# Mutations in a minibinder against a DeoR/GlpR family regulator

The target is a DeoR/GlpR family DNA-binding transcription regulator from Paenibacillaceae, possibly a single domain of it.

Target sequence: MTNALNIASELASKQIPTIMTGGMLLESTHSLVGPIAAQSLSGMAFDRAFLGATGLSEEHGFSNSNLYEAEIKRIAIRQAKETTIVLDRTKFGARVLVSFAGLPDVDRIVTDLPPDGELARACAEAGVKIEAAE

Starting binder: SPSEEAAERFLRRYRVLFVGGEDYPLMIAALPIVAVEAERFESEADDLRFQIAWVSEQIANAKAHPERFSPEIIAFRENVRRQLEAELAAQ

The predicted pose of the binder on its target:
């Protein structure tokens, strides 16, 4: 299942049966949000969730530049048994408009370059697994 | 490719949710990494046992560090463990 048009398009090109959330399309993110999307997710249970983020800091956790998308991400975390956050290294140390999760709320991060310093220590202390994608 | 085949098997086996199209290429690259890790278990029951063990360790760590973890975080993880245990019992 997805709320993102680009993810839906990729899965469709691979002929993978995909459910989209309903809802209001945000033109800026090309994603479906709002009460219809929220209600669609709230009635379901997932084994795995993959979420994007626009910021990560040790004090404020994962953040998003859009309130409506942040709400959908909070719901996704509640409805999934395991949550993976996907973000590139440019998001490390950033806090944008609204936090949607703390480090202890997620299970894994996938990134292009693992963080170092205080952020790496905070992830380890929260029990977050970090994977690098090549 | 082998990693793409693993990703397709993973998507057929698990109920998977994708939220947000940020870092779209990295989102697509993350899928086979998680899928290959999940396949190291020979059965769904063994995968569930691993997840239960992992979340149990996180609960114990959170209880040992109350200055870093709120009671709400512990309650959330305990609920996740209960759901995993119920699913394992249904195997």
């Amino acid at each position: 299942m997805t709320n993102a048009l680009n993810i839906a398009s990729e899965l469709a090109s691979k002929q993978i049966p995909t459910i989209m959330t309903g809802g209001m399309l945000l033109e800026s993110t090309h994603s479906l949000v709002g009460p219809i999307a929220a209600q669609s997710l709230s009635g379901m249970a997932f084994d795995r969730a993959f979420l994007g983020a626009t910021g990560l800091s040790e004090e404020h956790g994962f953040s998003n530049s859009n309130l409506y998308e942040a709400e959908i991400k909070r719901i996704a975390i509640r409805q999934a048994k395991e949550t993976t956050i996907v973000l590139d290294r440019t998001k490390f140390g950033a806090r944008v408009l609204v936090s949607f999760a703390g480090l202890p709320d997620v299970d894994r991060i996938v990134t292009d370059l693992p963080p170092d310093g205080e952020l790496a220590r905070a992830c380890a202390e929260a029990g977050v697994k970090i994977e690098a994608a090549e | 490719s082998p990693s793409e085949e693993a990703a397709e098997r993973f998507l057929r086996r698990y109920r998977v949710l994708f939220v947000g199209g940020e870092d779209y290429p990295l989102m697509i690259a993350a899928l086979p990494i998680v899928a290959v890790e999940a396949e190291r278990f020979e059965s769904e029951a063994d995968d569930l046992r691993f997840q239960i063990a992992w979340v149990s360790e996180q609960i114990a760590n959170a209880k040992a560090h109350p200055e870093r973890f709120s009671p709400e975080i512990i309650a959330f993880r305990e609920n996740v463990r209960r759901q995993l245990e119920a699913e394992l019992a249904a195997q």

Every structure and binding outcome described here is a computer prediction, not a measurement.

## Round 1: F76H and R77K

Both mutations lie in the binder's fourth helix, where F76 grazes target I77 and R78, and R77 hydrogen-bonds to the backbone of target P104. The modelled interaction gets stronger, and this variant becomes the reference. H76 rests against target R78, while K77 only brushes target D107. Binder R68 and I73 also settle onto target E125 and P104, respectively. This flank may simply fit more closely, but neither mutation can be credited alone.

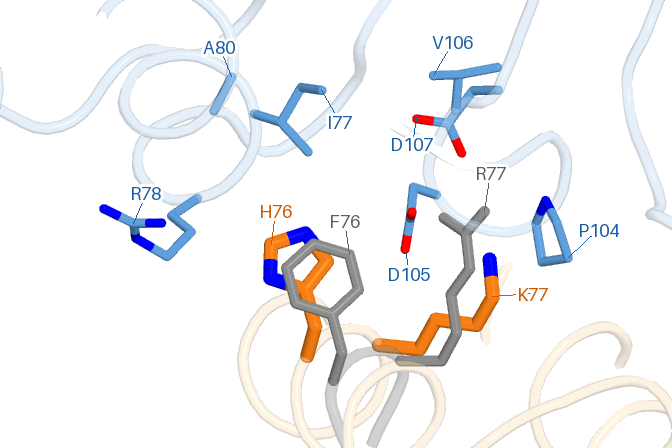
F76H and R77K near target R78, P104 and D107, with old side chains gray, new ones orange and target residues blue. Only one of the repeated predictions is pictured each time, with dashes for its possible hydrogen bonds; the discussion ignores those that don't recur across predictions.

## Round 2: L11A and V16T

L11, in the binder's first helix, touches target I16. V16, in the binder's strand, lies against target F50 and forms a backbone hydrogen bond with target M1. The predicted loss is large, and the reference stays. The variant has no reliable placement on the target. Shrinking one hydrophobic side chain and making another polar may loosen the strand's seating, though either could be responsible.

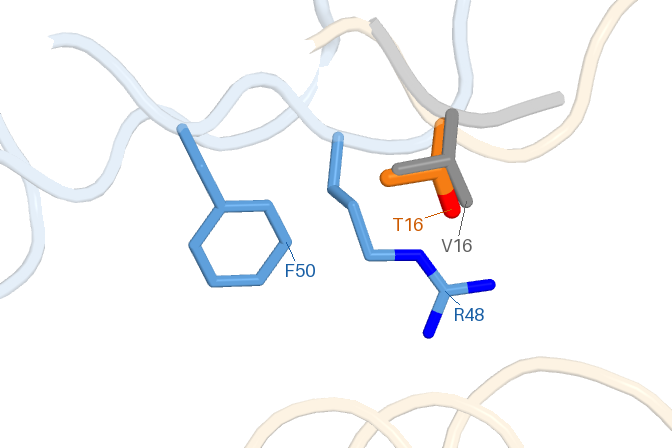
V16T beside target R48 and F50.

## Round 3: V19P

The binder's V19 pairs its backbone with target F50 and G52, and its side chain meets target L51, I72 and K73. With proline, the modelled interaction gets much weaker, and the mutation is dropped. No dependable pose emerges. Proline lacks an amide hydrogen and fits poorly within a strand, so it probably disrupts the pairing.

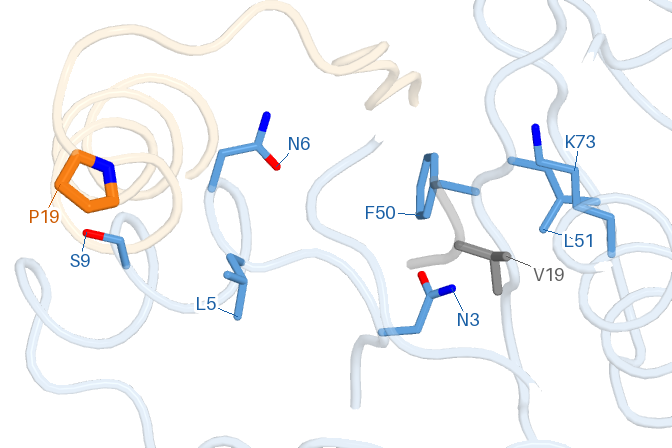
V19P, laid onto the reference pose, near target F50, L51 and K73.

## Round 4: Q58E

Q58, in the binder's third helix, is only just in reach of target D107 and G127. The result is a predicted loss, so glutamine stays. E58 makes no lasting contact, and binder R68 and F69 lose their packing on target E125 and P104. A negative charge near target D107 plausibly pushes this flank away.

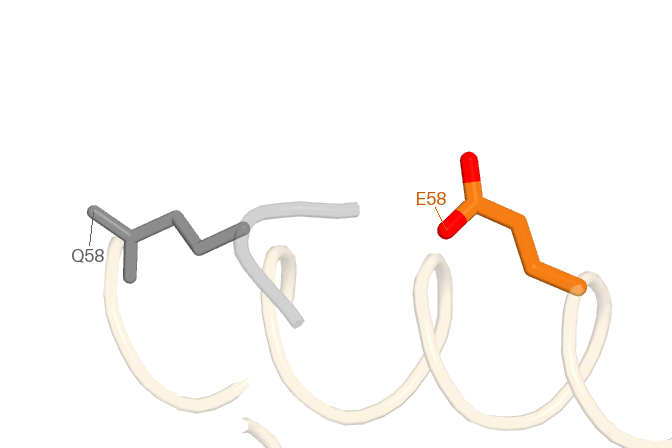
Q58E, with the old binder laid onto the new pose and no target residue close enough to draw.

## Round 5: V19K and L26G

Binder V19 holds the strand against target F50 through G52, while L26, in the second helix, covers target V86, L87, D88 and T111. Together the mutations bring a large predicted loss and are discarded. The model cannot place the variant with confidence. Lysine would put a charge among hydrophobic residues and near target K73, while glycine removes packing and tends to destabilize helices. Their effects cannot be separated.

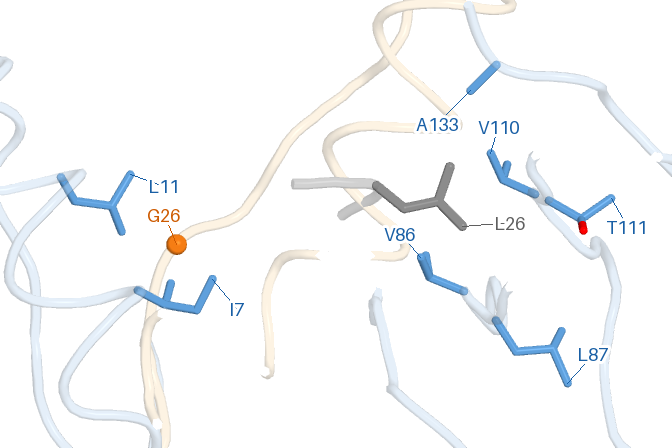
L26G, laid onto the reference pose, near target V86, L87 and T111.

## Round 6: Y24K

Y24, early in the binder's second helix, leans on target N6 and I7. The modelled interaction weakens, leaving the reference in place. K24 finds no stable partner, and binder F18, V19 and G21 lose hydrogen bonds to target N3, G52 and N6, respectively. A long, charged side chain here seems to unsettle the neighboring strand and loop.

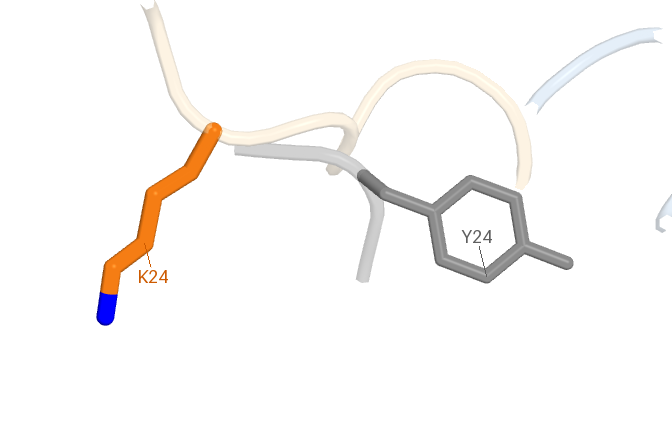
Y24K, with the old binder laid onto the new pose and no target residue within drawing range.

## Round 7: G21F and I73W

The backbone of binder G21, in the loop after the strand, hydrogen-bonds to target N6, and I73, in the fourth helix, sits on target P104. This pair gives a predicted loss and is not kept. F21 reaches target T29 and E69 but gives up the bond to N6. W73 lies against target P104 and D105 and hydrogen-bonds to the P104 backbone. The loop may need glycine's flexibility, although the bulky tryptophan could equally be the cause.

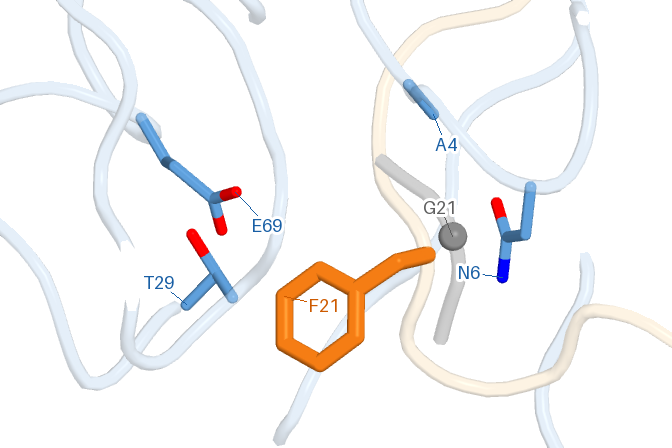
G21F among target A4, N6, T29 and E69.

## Round 8: P32K

P32 sits in the binder's second helix without any consistent target contact. Lysine yields a predicted gain and joins the reference. K32 does not engage the target either, but binder I33 now meets target V110 and V34 meets target R48, while a few contacts elsewhere lapse. Removing a mid-helix proline may let the helix seat better, an indirect effect that the contacts alone do not establish.

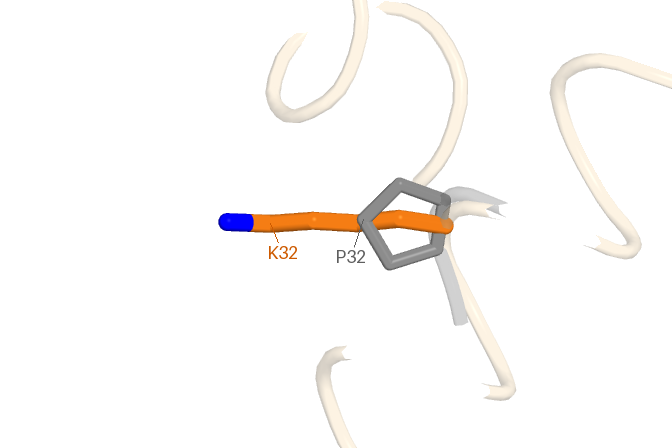
P32K, with no target residue near enough to be shown.

## Round 9: L26Y

Binder L26 lies across target V86, L87, D88 and T111. Tyrosine leaves predicted binding about level, so leucine remains. Y26 keeps target V86 and D88 and trades the others for D112 and A133. The site appears open enough to accept a ring without rewarding it.

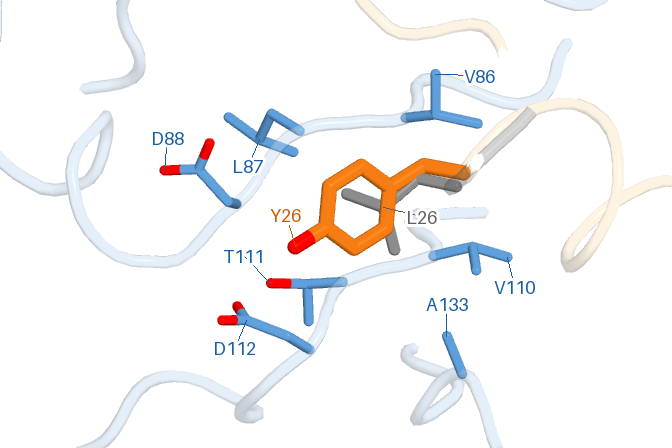
L26Y near target V86, D88, D112 and A133.

## Round 10: F69T

F69, in the loop before the binder's fourth helix, rests on target P104 and A126. With threonine the modelled interaction gets weaker, and the reference is unchanged. T69 reaches only P104. Binder W54 and Q58 gain hydrogen bonds to target D107, but these apparently cannot replace the ring's hydrophobic coverage.

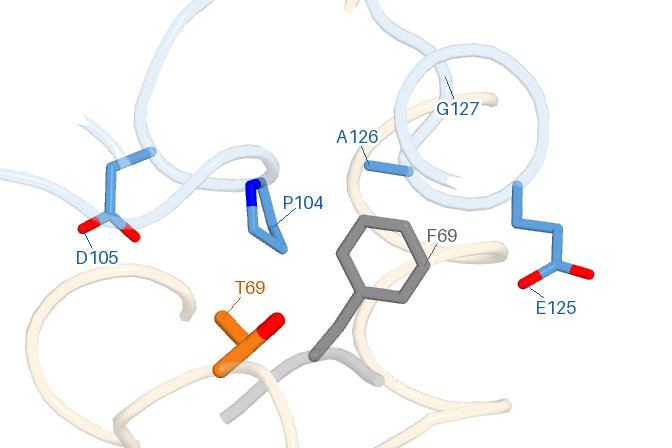
F69T beside target P104, E125 and A126.

## Round 11: D47Y

The binder's D47, in its third helix, has no persistent partner on the target. A predicted gain follows, and this variant takes over as the reference. Y47 hydrogen-bonds to target R48, as does binder Q51, and binder W54 now packs against target E82 and R108. The longer side chain probably spans a gap that aspartate cannot, helping draw the helix into the interface.

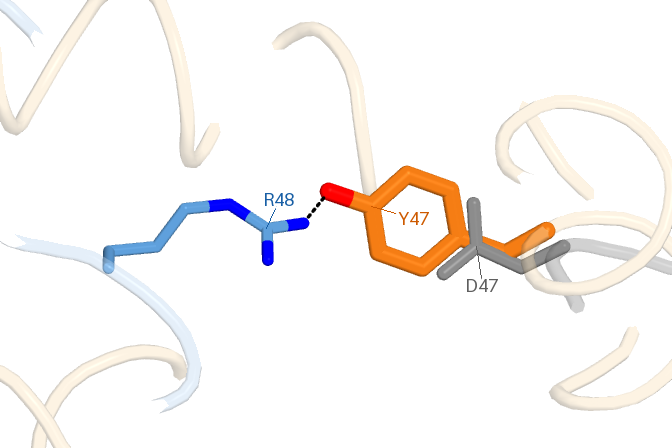
D47Y next to target R48.

## Round 12: L26M

In the new reference, binder L26 still touches target V86, L87, D88 and T111. Methionine makes no appreciable difference to the prediction and is not adopted. M26 loses target L87 but reaches V110 and D112. As with tyrosine, one large, mostly nonpolar side chain seems able to stand in for another.

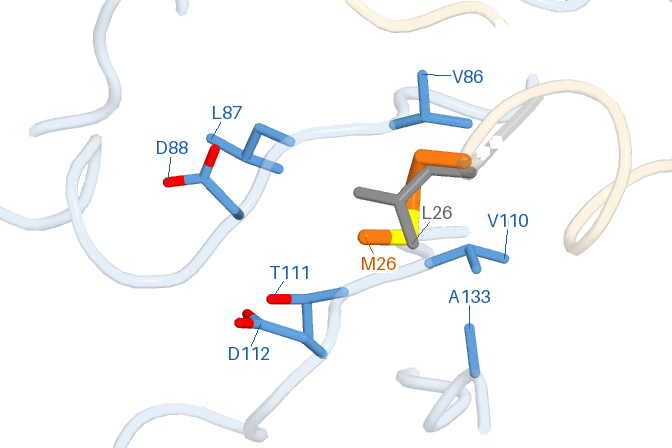
L26M near target V86, D88, V110, T111 and D112.

## Round 13: E37Y

E37, in the binder's second helix, forms salt bridges with target R108 and K129 but also lies near the like charge of target E131. The modelled interaction holds steady, and glutamate is retained. Y37 has no regular contact, and binder V34 loses its packing on target R108. The salt bridges may be worth little overall, perhaps because the nearby repulsion offsets them.

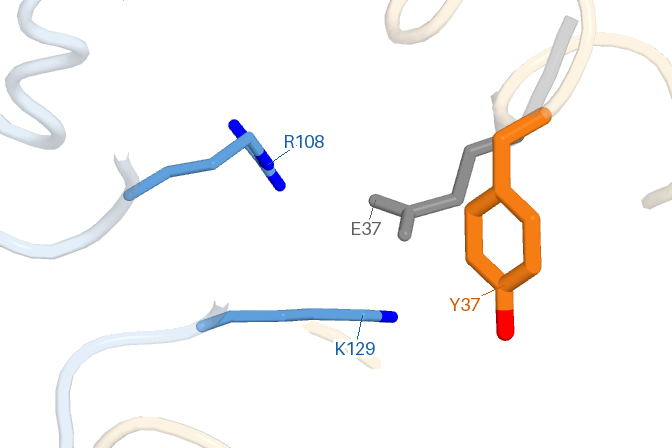
E37Y near target R108 and K129.

## Round 14: Y24F and R68E

Binder Y24 now touches target I7 and E10, and the binder's loop residue R68 packs against target E125 and forms a salt bridge with it. There is neither a clear predicted gain nor a loss, so the reference stands. F24 keeps the same contacts, while E68 faces E125 with a like charge. Unless the mutations offset each other, neither the hydroxyl nor the salt bridge matters much.

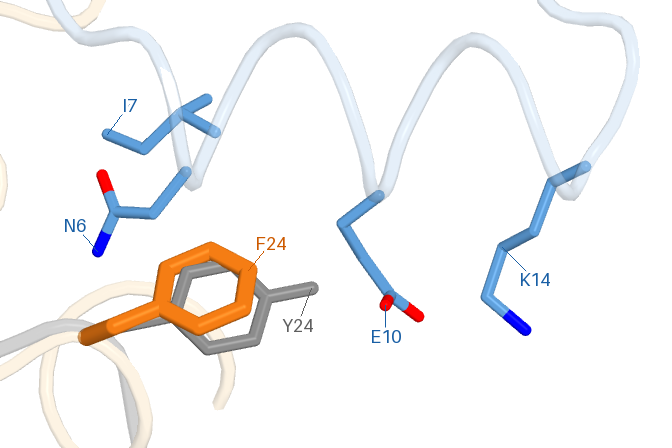
Y24F beside target N6, I7, E10 and K14.

## Round 15: Y24N

This mutation removes the binder's Y24 ring from target I7 and E10 altogether. Predicted binding is essentially unchanged, and tyrosine stays. N24 touches target N6, while binder I28 picks up target E10. An aromatic side chain thus appears optional, which suggests that the loss with lysine reflects its charge or length.

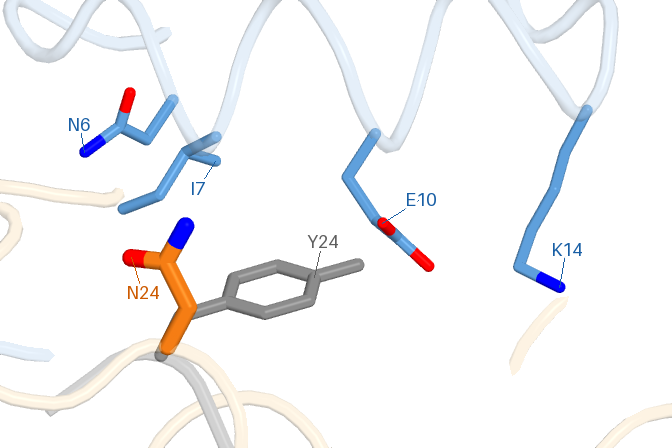
N24 replacing Y24 (Y24N) near target N6, I7 and E10.

## Round 16: F18L and A29V

The binder's strand residue F18 packs against target I7 and F50, and its backbone hydrogen-bonds to target M1, T2 and N3. A29, in the second helix, skims target A133. The modelled interaction is about as strong as before, and neither mutation is carried forward. L18 keeps the packing but loses the bond to N3, and V29 sits more firmly on A133. Binder V19 also loses its bond to target G52, so small gains and losses may cancel.

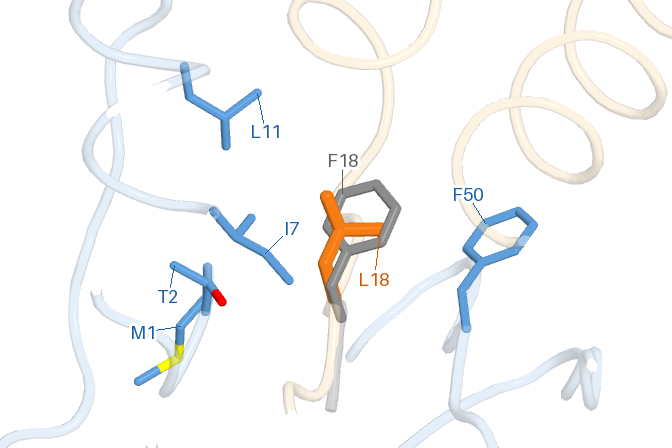
F18L among target M1, T2, I7, L11 and F50.

## What this target wants from a binder

The best design is the round 11 reference, carrying F76H, R77K, P32K and D47Y. Its modelled interface is confident, and its predicted gain over the start is large.

Final binder: SPSEEAAERFLRRYRVLFVGGEDYPLMIAALKIVAVEAERFESEADYLRFQIAWVSEQIANAKAHPERFSPEIIAHKENVRRQLEAELAAQ

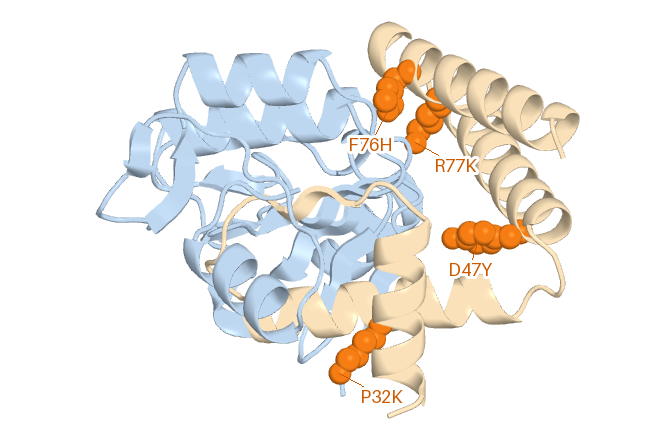
The whole final complex, with the target pale blue, the binder pale orange and the side chains that differ from the start as orange spheres.

The predictions favor a binder strand, running from R15 to V19, that pairs with target D47 through G52 on one side and M1 through N3 on the other. They favor keeping its hydrophobic V16, L17, F18 and V19, supported by L11 and followed by G21. The largest predicted losses all include a mutation at binder position 16 or 19, although only V19P is tested alone.

In the second helix, the predictions favor nonpolar packing on target I7, F50, V86 and V110 through binder M27, A30, L31 and V34. Binder position 26 accepts leucine, methionine or tyrosine, position 24 accepts tyrosine, asparagine and apparently phenylalanine, and position 32 does better with lysine than proline. On the flank, they favor binder Y47 reaching target R48, F69 covering target P104 and A126, and H76 together with K77. The salt bridges from binder E37 and, less certainly, R68 look dispensable.

The predictions argue against proline in the strand, lysine at binder position 24, glutamate at 58 and threonine at 69. They also disfavor the pairs L11A with V16T, V19K with L26G, and G21F with I73W.